# Designing a nanobody against a BLUF domain-containing protein

The target is a BLUF domain-containing protein from Cytophagia: MLYELIYRSTAKPGLTEQDLEDILKTARDFNQANNLTGCLLYHGGQFLQLLEGDFQILLDLYDRIKRDSRHREFLLLHMKETDQRVYTDWTMAFKSLDQNQLGKYSSVTEFTELVTNEKESSMSKELFQAISAALVSG

The starting nanobody, numbered sequentially and not by an antibody scheme, is: EVQLVESGGGVVQPGGSLRLSCAASGFTISDYVMYWYRQAAGIERELIATILRDGETFYVDSVKGRFTISRDNSENTMYLQMNSLRAEDTGLYYCARRVPPGSPPAYWGQGTLVTVSS

Computed backbone of the complex, before any changes:
């Protein structure tokens, strides 16, 4: 069964560009080995991540992610069954967004505005859909 | 030496409730990601609910809002509270422990039968 999971977290103080590159390499290697896809966003010291794949593998990975010392203050925003991937060709897409760049995709100004949505759609899912569409068009 | 024993299955009418138990021995239940699976006749086992090591819980959409997974670490036991049962919930229910991420569960219980019929 194909599922999607979205969470946000707070990056550790002093996170460097090298830390981000290391995170991405580890994520891409794991995702390729486990048929996962997704996108990692960074804005204002916050991470927002979409992961797509098998329900069981996603939850095992999320449990591991929550123990990673490079971030804290986790909030699960979204976990739902889906018919298709948003990031089909991406083991892990990445964007680091300043305020202007984020504003092109969403009315959200800080990831901490995002809350858990028990209903069908969420602002976090819409943001990832907008970014995916932009990646396809170039 | 690792054992998982399910219990609490039975016959229930549609709309009814059951609580399943999974008693663990040979390991500490909170040290592992734990799962509930179910198997209808002639079908592969399907994962239905998960509890993470920190206690956060997750469900497949078909049972979300109706089933609740929990655990009592002092009893080393995991539970599945099943409410608003439907005929399609009929099957064998198994608990499982996963060892490495992304691998099939290494340890299974014997299963407990749930029959939902009018």
């Amino acid at each position: 069964m194909l599922y999607e999971l979205i969470y946000r977290s707070t990056a550790k103080p002093g996170l460097t560009e090298q830390d981000l590159e290391d995170i991405l390499k580890t994520a891409r290697d794991f995702n390729q080995a486990n048929n996962l896809t997704g996108c990692l966003l960074y804005h204002g010291g916050q991470f927002l991540q979409l992961l797509e794949g098998d329900f069981q593998i996603l939850l095992d990975l999320y449990d591991r992610i929550k123990r990673d010392s490079r971030h804290r203050e986790f909030l699960l925003l979204h976990m739902k069954e889906t018919d298709q991937r948003v990031y089909t060709d991406w083991t892990m897409a990445f964007k680091s967004l300043d305020q202007n760049q984020l504003g092109k995709y969403s009315s959200v100004t800080e990831f901490t505005e995002l809350v858990t949505n028990e209903k069908e759609s969420s602002m976090s899912k819409e943001l990832f859909q907008a970014i995916s569409a932009a990646l396809v068009s170039g | 030496e690792v054992q998982l024993v399910e219990s609490g299955g039975g016959v229930v009418q549609p709309g009814g409730s059951l609580r399943l138990s999974c008693a663990a021995s040979g390991f500490t239940i909170s040290d592992y990601v734990m799962y509930w699976y179910r198997q209808a006749a002639g079908i592969e086992r399907e994962l239905i609910a998960t509890i993470l090591r920190d206690g956060e819980t997750f469900y497949v959409d078909s049972v979300k809002g109706r089933f609740t997974i929990s655990r009592d670490n002092s009893e080393n036991t995991m539970y599945l509270q099943m409410n608003s049962l439907r005929a399609e919930d009929t099957g064998l229910y198994y608990c499982a422990r996963r060892v490495p991420p992304g691998s099939p569960p290494a340890y299974w219980g014997q299963g407990t039968l749930v029959t939902v019929s009018s």

All structures and binding outcomes here are computed predictions, and none has been measured in an experiment.

## 1. Positions 52, 56 and 101

What happens if the binder takes L to Y at position 52 and E to I at position 56 in CDR2, plus P to H at position 101 in CDR3? The starting design has no reliable placement on the target, so the old residues have no assignable contacts.

Predicted binding is weaker, and the start remains the working design. The variant's placement is also uncertain, so contacts cannot explain the loss.

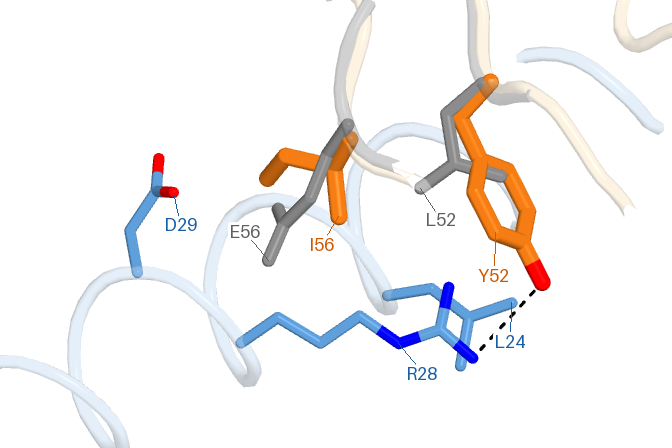
L to Y at position 52 and E to I at position 56 near target L24, R28 and D29, with the old binder laid onto the new pose (old side chains gray, new ones orange, target residues blue). Here and below, any dashes link polar atoms that lie close in one sampled model; the text counts only contacts that most of the models share.

## 2. Positions 33, 50 and 58

How does the binder respond to V to T at position 33 in CDR1, with T to G at position 50 and F to S at position 58 in CDR2? Again, the old residues have no dependable contacts.

The combination is predicted to be damaging and is dropped. No trustworthy interface emerges to show why.

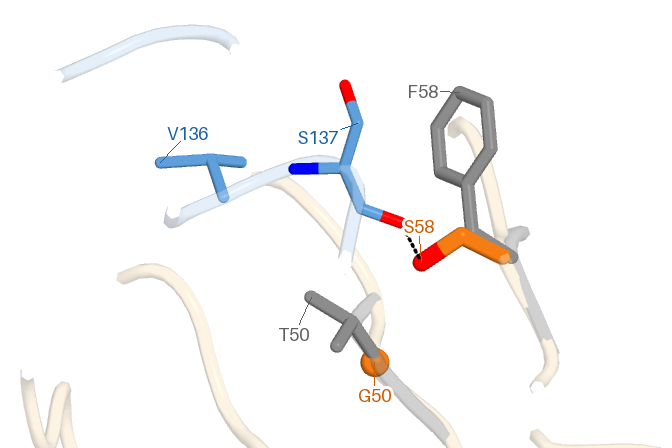
F to S at position 58 and T to G at position 50 near target V136 and S137, with the old binder laid onto the new pose.

## 3. Position 57

What does T to P at position 57 do? This CDR2 threonine has no established partner on the target.

Predicted binding is improved, and the variant becomes the working design. The binder now has a definite placement, although P57 itself makes no consistent contact. Proline restricts the backbone, so it may hold its CDR2 neighbours in a shape that suits the target.

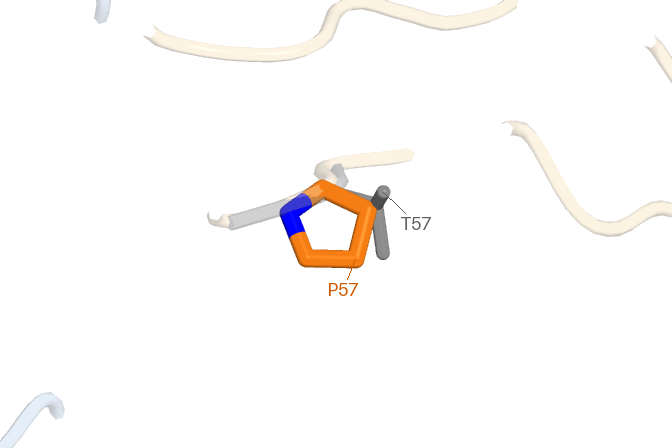
T to P at position 57, with no target residue close enough to draw.

## 4. Position 53

What follows from R to N at position 53? This CDR2 arginine forms a salt bridge and a backbone hydrogen bond with target D63. It lies against both D63 and the similarly charged target R67.

Predicted binding is far weaker, so R53 stays. The variant has no reliable placement. Asparagine is short and neutral, and losing the salt bridge probably costs more than any relief from repulsion by R67.

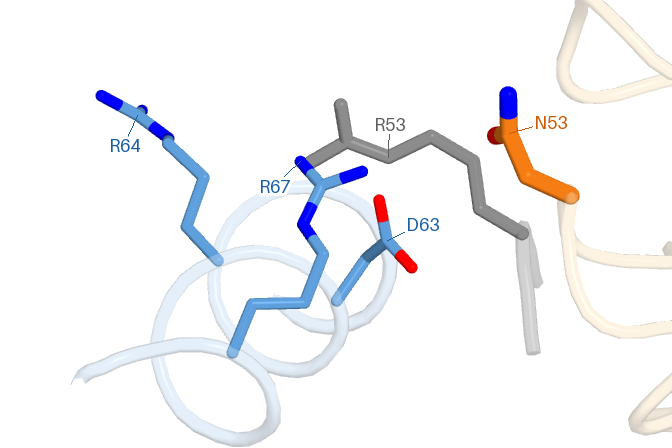
R to N at position 53, with target D63, R64 and R67.

## 5. Position 102

How does G to Y at position 102 fare? The CDR3 glycine only grazes target N34, I57 and D60.

The substitution is predicted to be tolerated, with essentially no change, and is not kept. Y102 rests against target F30, D60 and L61, so there is room for a ring. The contacts do not explain why this extra packing brings no gain.

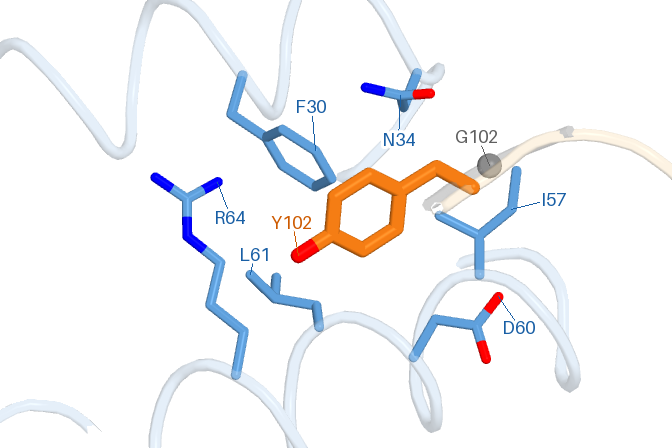
G to Y at position 102, with target F30, N34, I57, D60, L61 and R64.

## 6. Position 35

What should we expect from Y to K at position 35? The CDR1 tyrosine lies against target Q56 and hydrogen-bonds to target D60.

Predicted binding is sharply reduced, and the variant is set aside. Lysine might seem a natural partner for an aspartate, yet the binder loses its defined position. A flexible, charged chain may fit poorly in the space the ring fills.

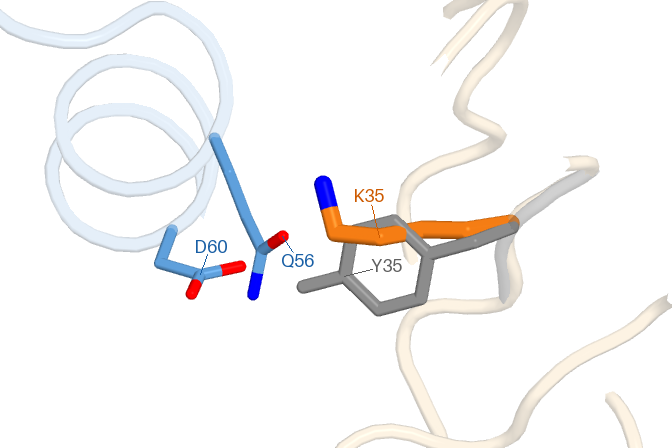
Y to K at position 35, laid onto the earlier design's pose beside target Q56 and D60.

## 7. Position 52

What is the effect of L to Q at position 52? This CDR2 leucine nestles against L59, Y62 and D63 on a target helix.

The substitution is predicted to be very damaging, and L52 is retained. The variant cannot be placed with confidence. Glutamine is roughly as large as leucine but polar, which likely suits the nonpolar surface of L59 and Y62 poorly.

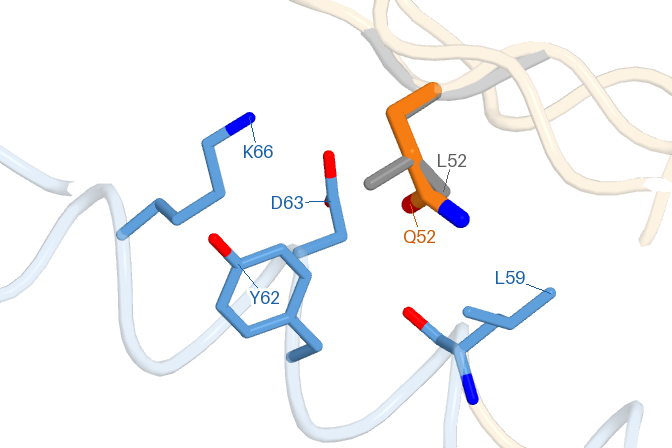
L to Q at position 52, laid onto the earlier design's pose beside target L59, Y62, D63 and K66.

## 8. Positions 33, 35 and 98

What comes of V to I at position 33 and Y to H at position 35 in CDR1, with R to A at position 98 in CDR3? Binder V33 touches target D63, Y35 engages target Q56 and D60, and R98 packs against D60 and forms a salt bridge with it.

Predicted binding is stronger, and all three substitutions are carried forward. I33 still meets D63, H35 only brushes Q56, and A98 has no lasting contact. Elsewhere, binder P101 gains packing against target I57 and D60, while binder L52 loses its packing against target Y62.

The old polar bonds to D60 are evidently dispensable in this combination. Smaller side chains may let CDR3 settle closer, but no single substitution can take the credit.

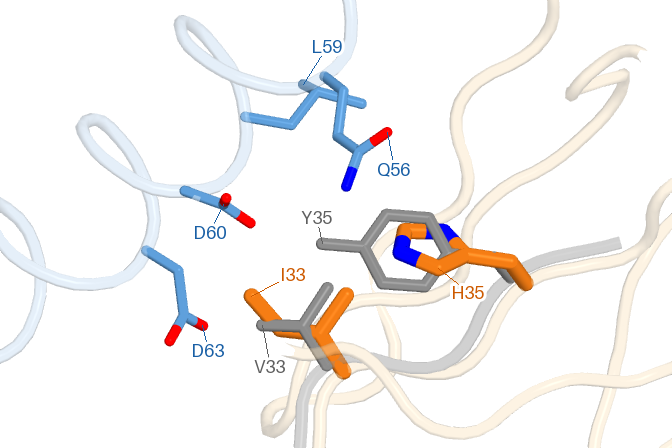
V to I at position 33 and Y to H at position 35, with target Q56, L59, D60 and D63.

## 9. Position 59

Where does Y to N at position 59 lead? The binder's CDR2 tyrosine makes only glancing contact with target F55.

This substitution is predicted to be advantageous and joins the working design. N59 is just as marginal against F55. Binder R53 firms up its packing against target D63, while P101 loses its packing against target I57. A small shift of the interface may be responsible, since the local contact offers no explanation.

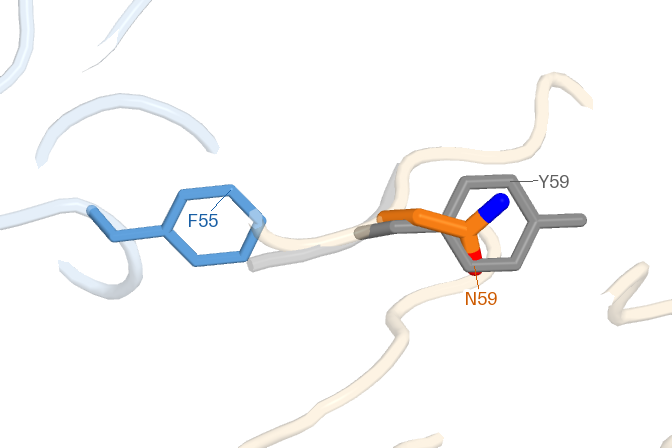
Y to N at position 59, with target F55.

## 10. Position 106

What does A to L at position 106 bring? This CDR3 alanine has no regular contact with the target.

Predicted binding is about unchanged, and A106 stays. Leucine finds no steady partner either, so its added nonpolar surface probably goes unused.

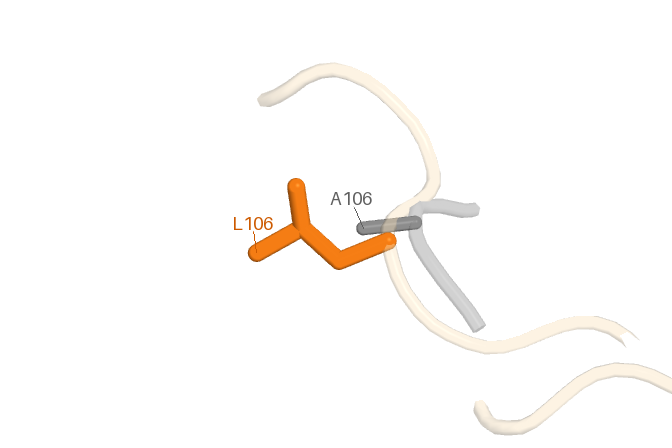
A to L at position 106, with no target residue close enough to draw.

## 11. Position 54

How does D to E at position 54 turn out? The CDR2 aspartate forms a salt bridge with target K66.

Predicted binding is much weaker, so D54 is kept. Glutamate carries the same charge, but it only skims K66 and the salt bridge disappears. Its extra methylene group likely puts the carboxylate out of position.

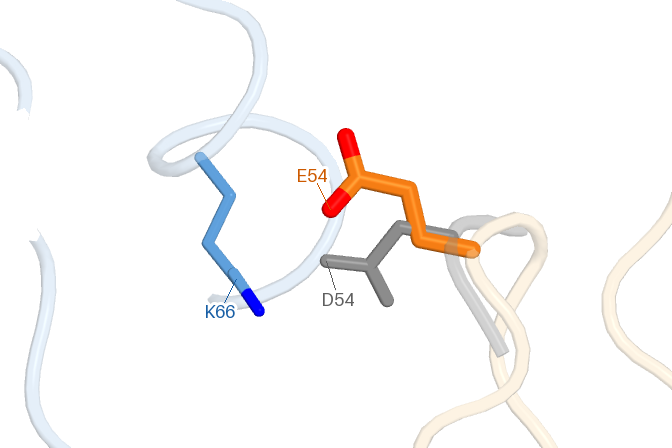
D to E at position 54, with target K66.

## 12. Position 56

What about E to W at position 56? This CDR2 glutamate also forms a salt bridge with target K66.

Predicted binding is greatly reduced, and E56 remains. No dependable complex is modelled for the variant. Tryptophan removes a negative charge beside the lysine and adds considerable bulk, and either could account for the loss.

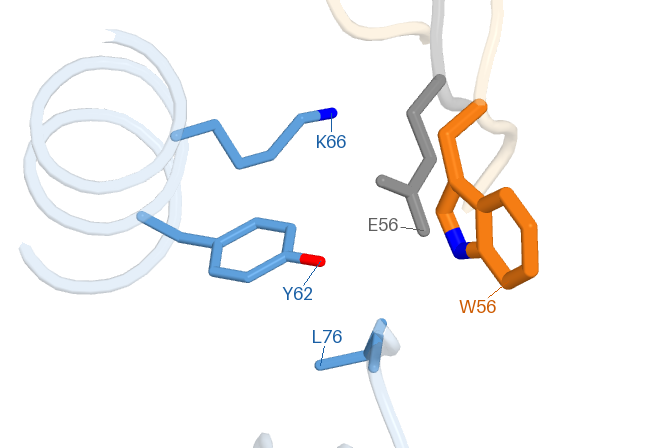
E to W at position 56, with target Y62, K66 and L76.

## 13. Position 58

What results from F to L at position 58? The CDR2 phenylalanine sits against target L59 and Y62 on the helix, and target L76 and M79 on a strand.

The substitution is predicted to be severely damaging and is discarded. The binder's placement becomes uncertain. Leucine is still hydrophobic, but it probably lacks the reach and flat face needed to span this patch.

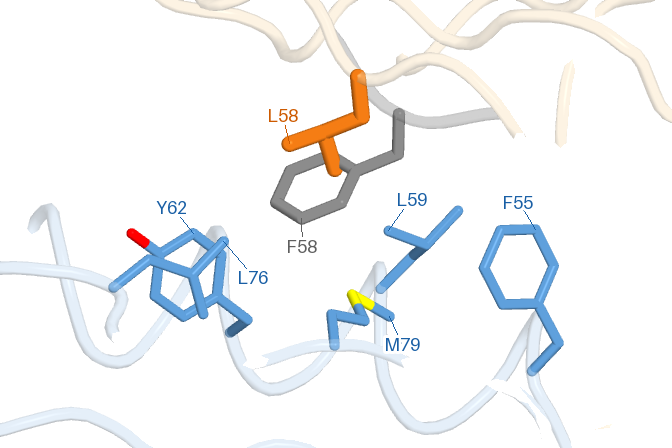
F to L at position 58, with target F55, L59, Y62, L76 and M79.

## 14. Positions 50, 52 and 53

What if CDR2 takes T to Q at position 50, L to Y at position 52 and R to K at position 53? In the working design, T50 touches target L59, L52 meets target L59, D63 and once more Y62, and R53 pairs with target D63 beside R67.

Predicted binding is far weaker, and none of the three is kept. The variant has no clear position on the target. Larger residues at 50 and 52 may crowd the helix, and lysine may not reproduce arginine's geometry, but these effects cannot be separated.

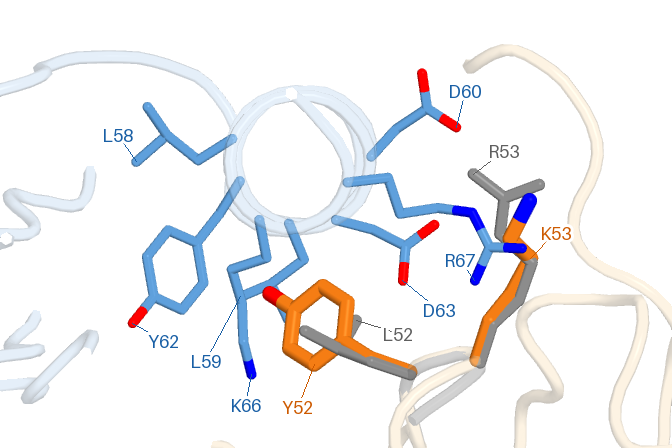
L to Y at position 52 and R to K at position 53, laid onto the earlier design's pose near target L59, Y62, D63, K66 and R67.

## 15. Position 50

How does the binder fare with T to Y at position 50? The CDR2 threonine rests against target L59.

Predicted binding is heavily reduced, leaving T50 in place. The variant yields no reliable interface. Threonine probably occupies a tight space that cannot accommodate a tyrosine ring.

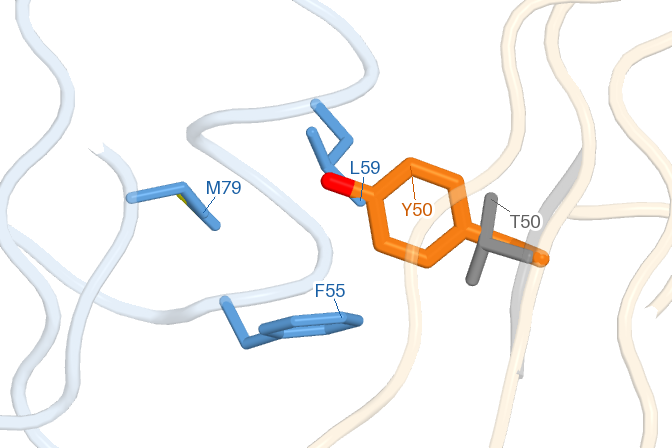
T to Y at position 50, laid onto the earlier design's pose beside target F55, L59 and M79.

## 16. Positions 33, 53 and 58

What do I to P at position 33, R to G at position 53 and F to P at position 58 do together? In CDR1, I33 lies against target D60 and D63. In CDR2, R53 bonds to D63, and F58 covers target L59, Y62, L76 and M79.

The set is predicted to be highly damaging and is not adopted. The binder no longer settles convincingly on the target. Removing both the salt bridge and the aromatic ring is a likely cause, and the prolines may also distort the backbone.

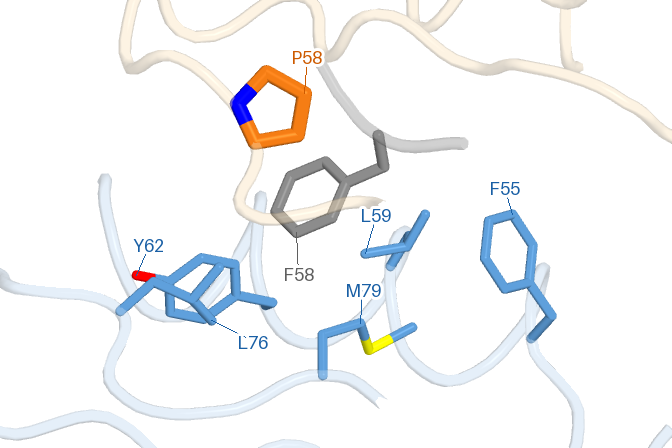
F to P at position 58, laid onto the earlier design's pose beside target F55, L59, Y62, L76 and M79.

## 17. Positions 99, 100 and 104

What happens when CDR3 takes V to T at position 99, P to G at position 100 and P to R at position 104? V99 just reaches target D60, and neither proline makes a consistent contact.

Predicted binding is improved, and the variant becomes the working design. G100 lightly touches target Q56 and D60, while T99 and R104 have no steady partners. These contacts do not explain the gain. Replacing the prolines may let the loop take a more suitable shape, though no substitution is tested alone.

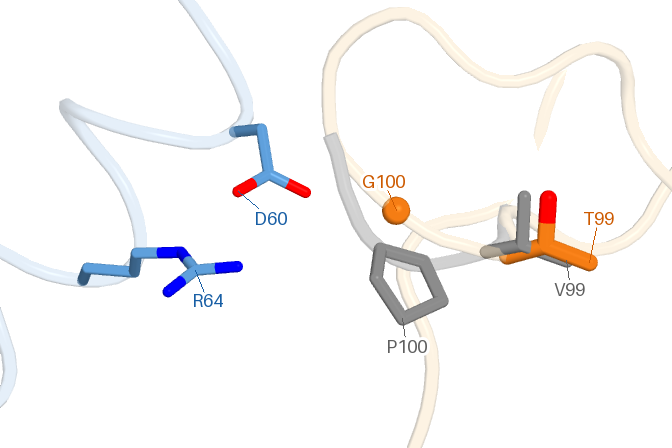
P to G at position 100 and V to T at position 99, with target D60 and R64.

## The resulting design

Variant 17 is the best overall, with far stronger predicted binding than the start and a confidently modelled interface. It carries the new residues I33, H35, P57, N59, A98, T99, G100 and R104.

Its sequence is: EVQLVESGGGVVQPGGSLRLSCAASGFTISDYIMHWYRQAAGIERELIATILRDGEPFNVDSVKGRFTISRDNSENTMYLQMNSLRAEDTGLYYCARATGPGSRPAYWGQGTLVTVSS

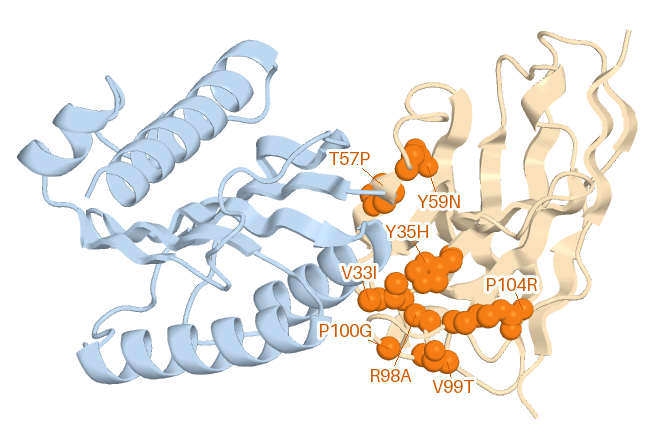
The whole final complex, with the target pale blue, the binder pale orange and the side chains that differ from the start as orange spheres.

## What this target wants from a binder

The predictions favor a CDR2 fitted closely to the target helix that bears L59, Y62, D63 and K66. For packing, they favor a small residue such as threonine at binder position 50, a nonpolar leucine at 52, and a phenylalanine ring at 58 that reaches target L76 and M79. For charge pairing, they favor arginine at 53 facing target D63, with aspartate at 54 and glutamate at 56 facing target K66. Proline at 57 helps, probably by shaping the backbone.

Around this core, binder I33 lies against target D60 and D63, P101 meets target F30, D60 and R64, and S103 makes a backbone hydrogen bond with target Q56. In the binder's framework, Y37 hydrogen-bonds to target Q56, L47 and V60 cover target F55, and D61 engages target Y3 and E81. No variant tests those framework residues or S103.

The predictions argue against bulk at binder position 50, a polar replacement at 52, lysine at 35, and loss of charge at 53 or 56. Even the conservative substitutions D to E at position 54 and F to L at position 58 are predicted to be very damaging. The favored route is to preserve these core side chains and vary their surroundings, where predicted binding can improve with little new contact from the substituted residues themselves.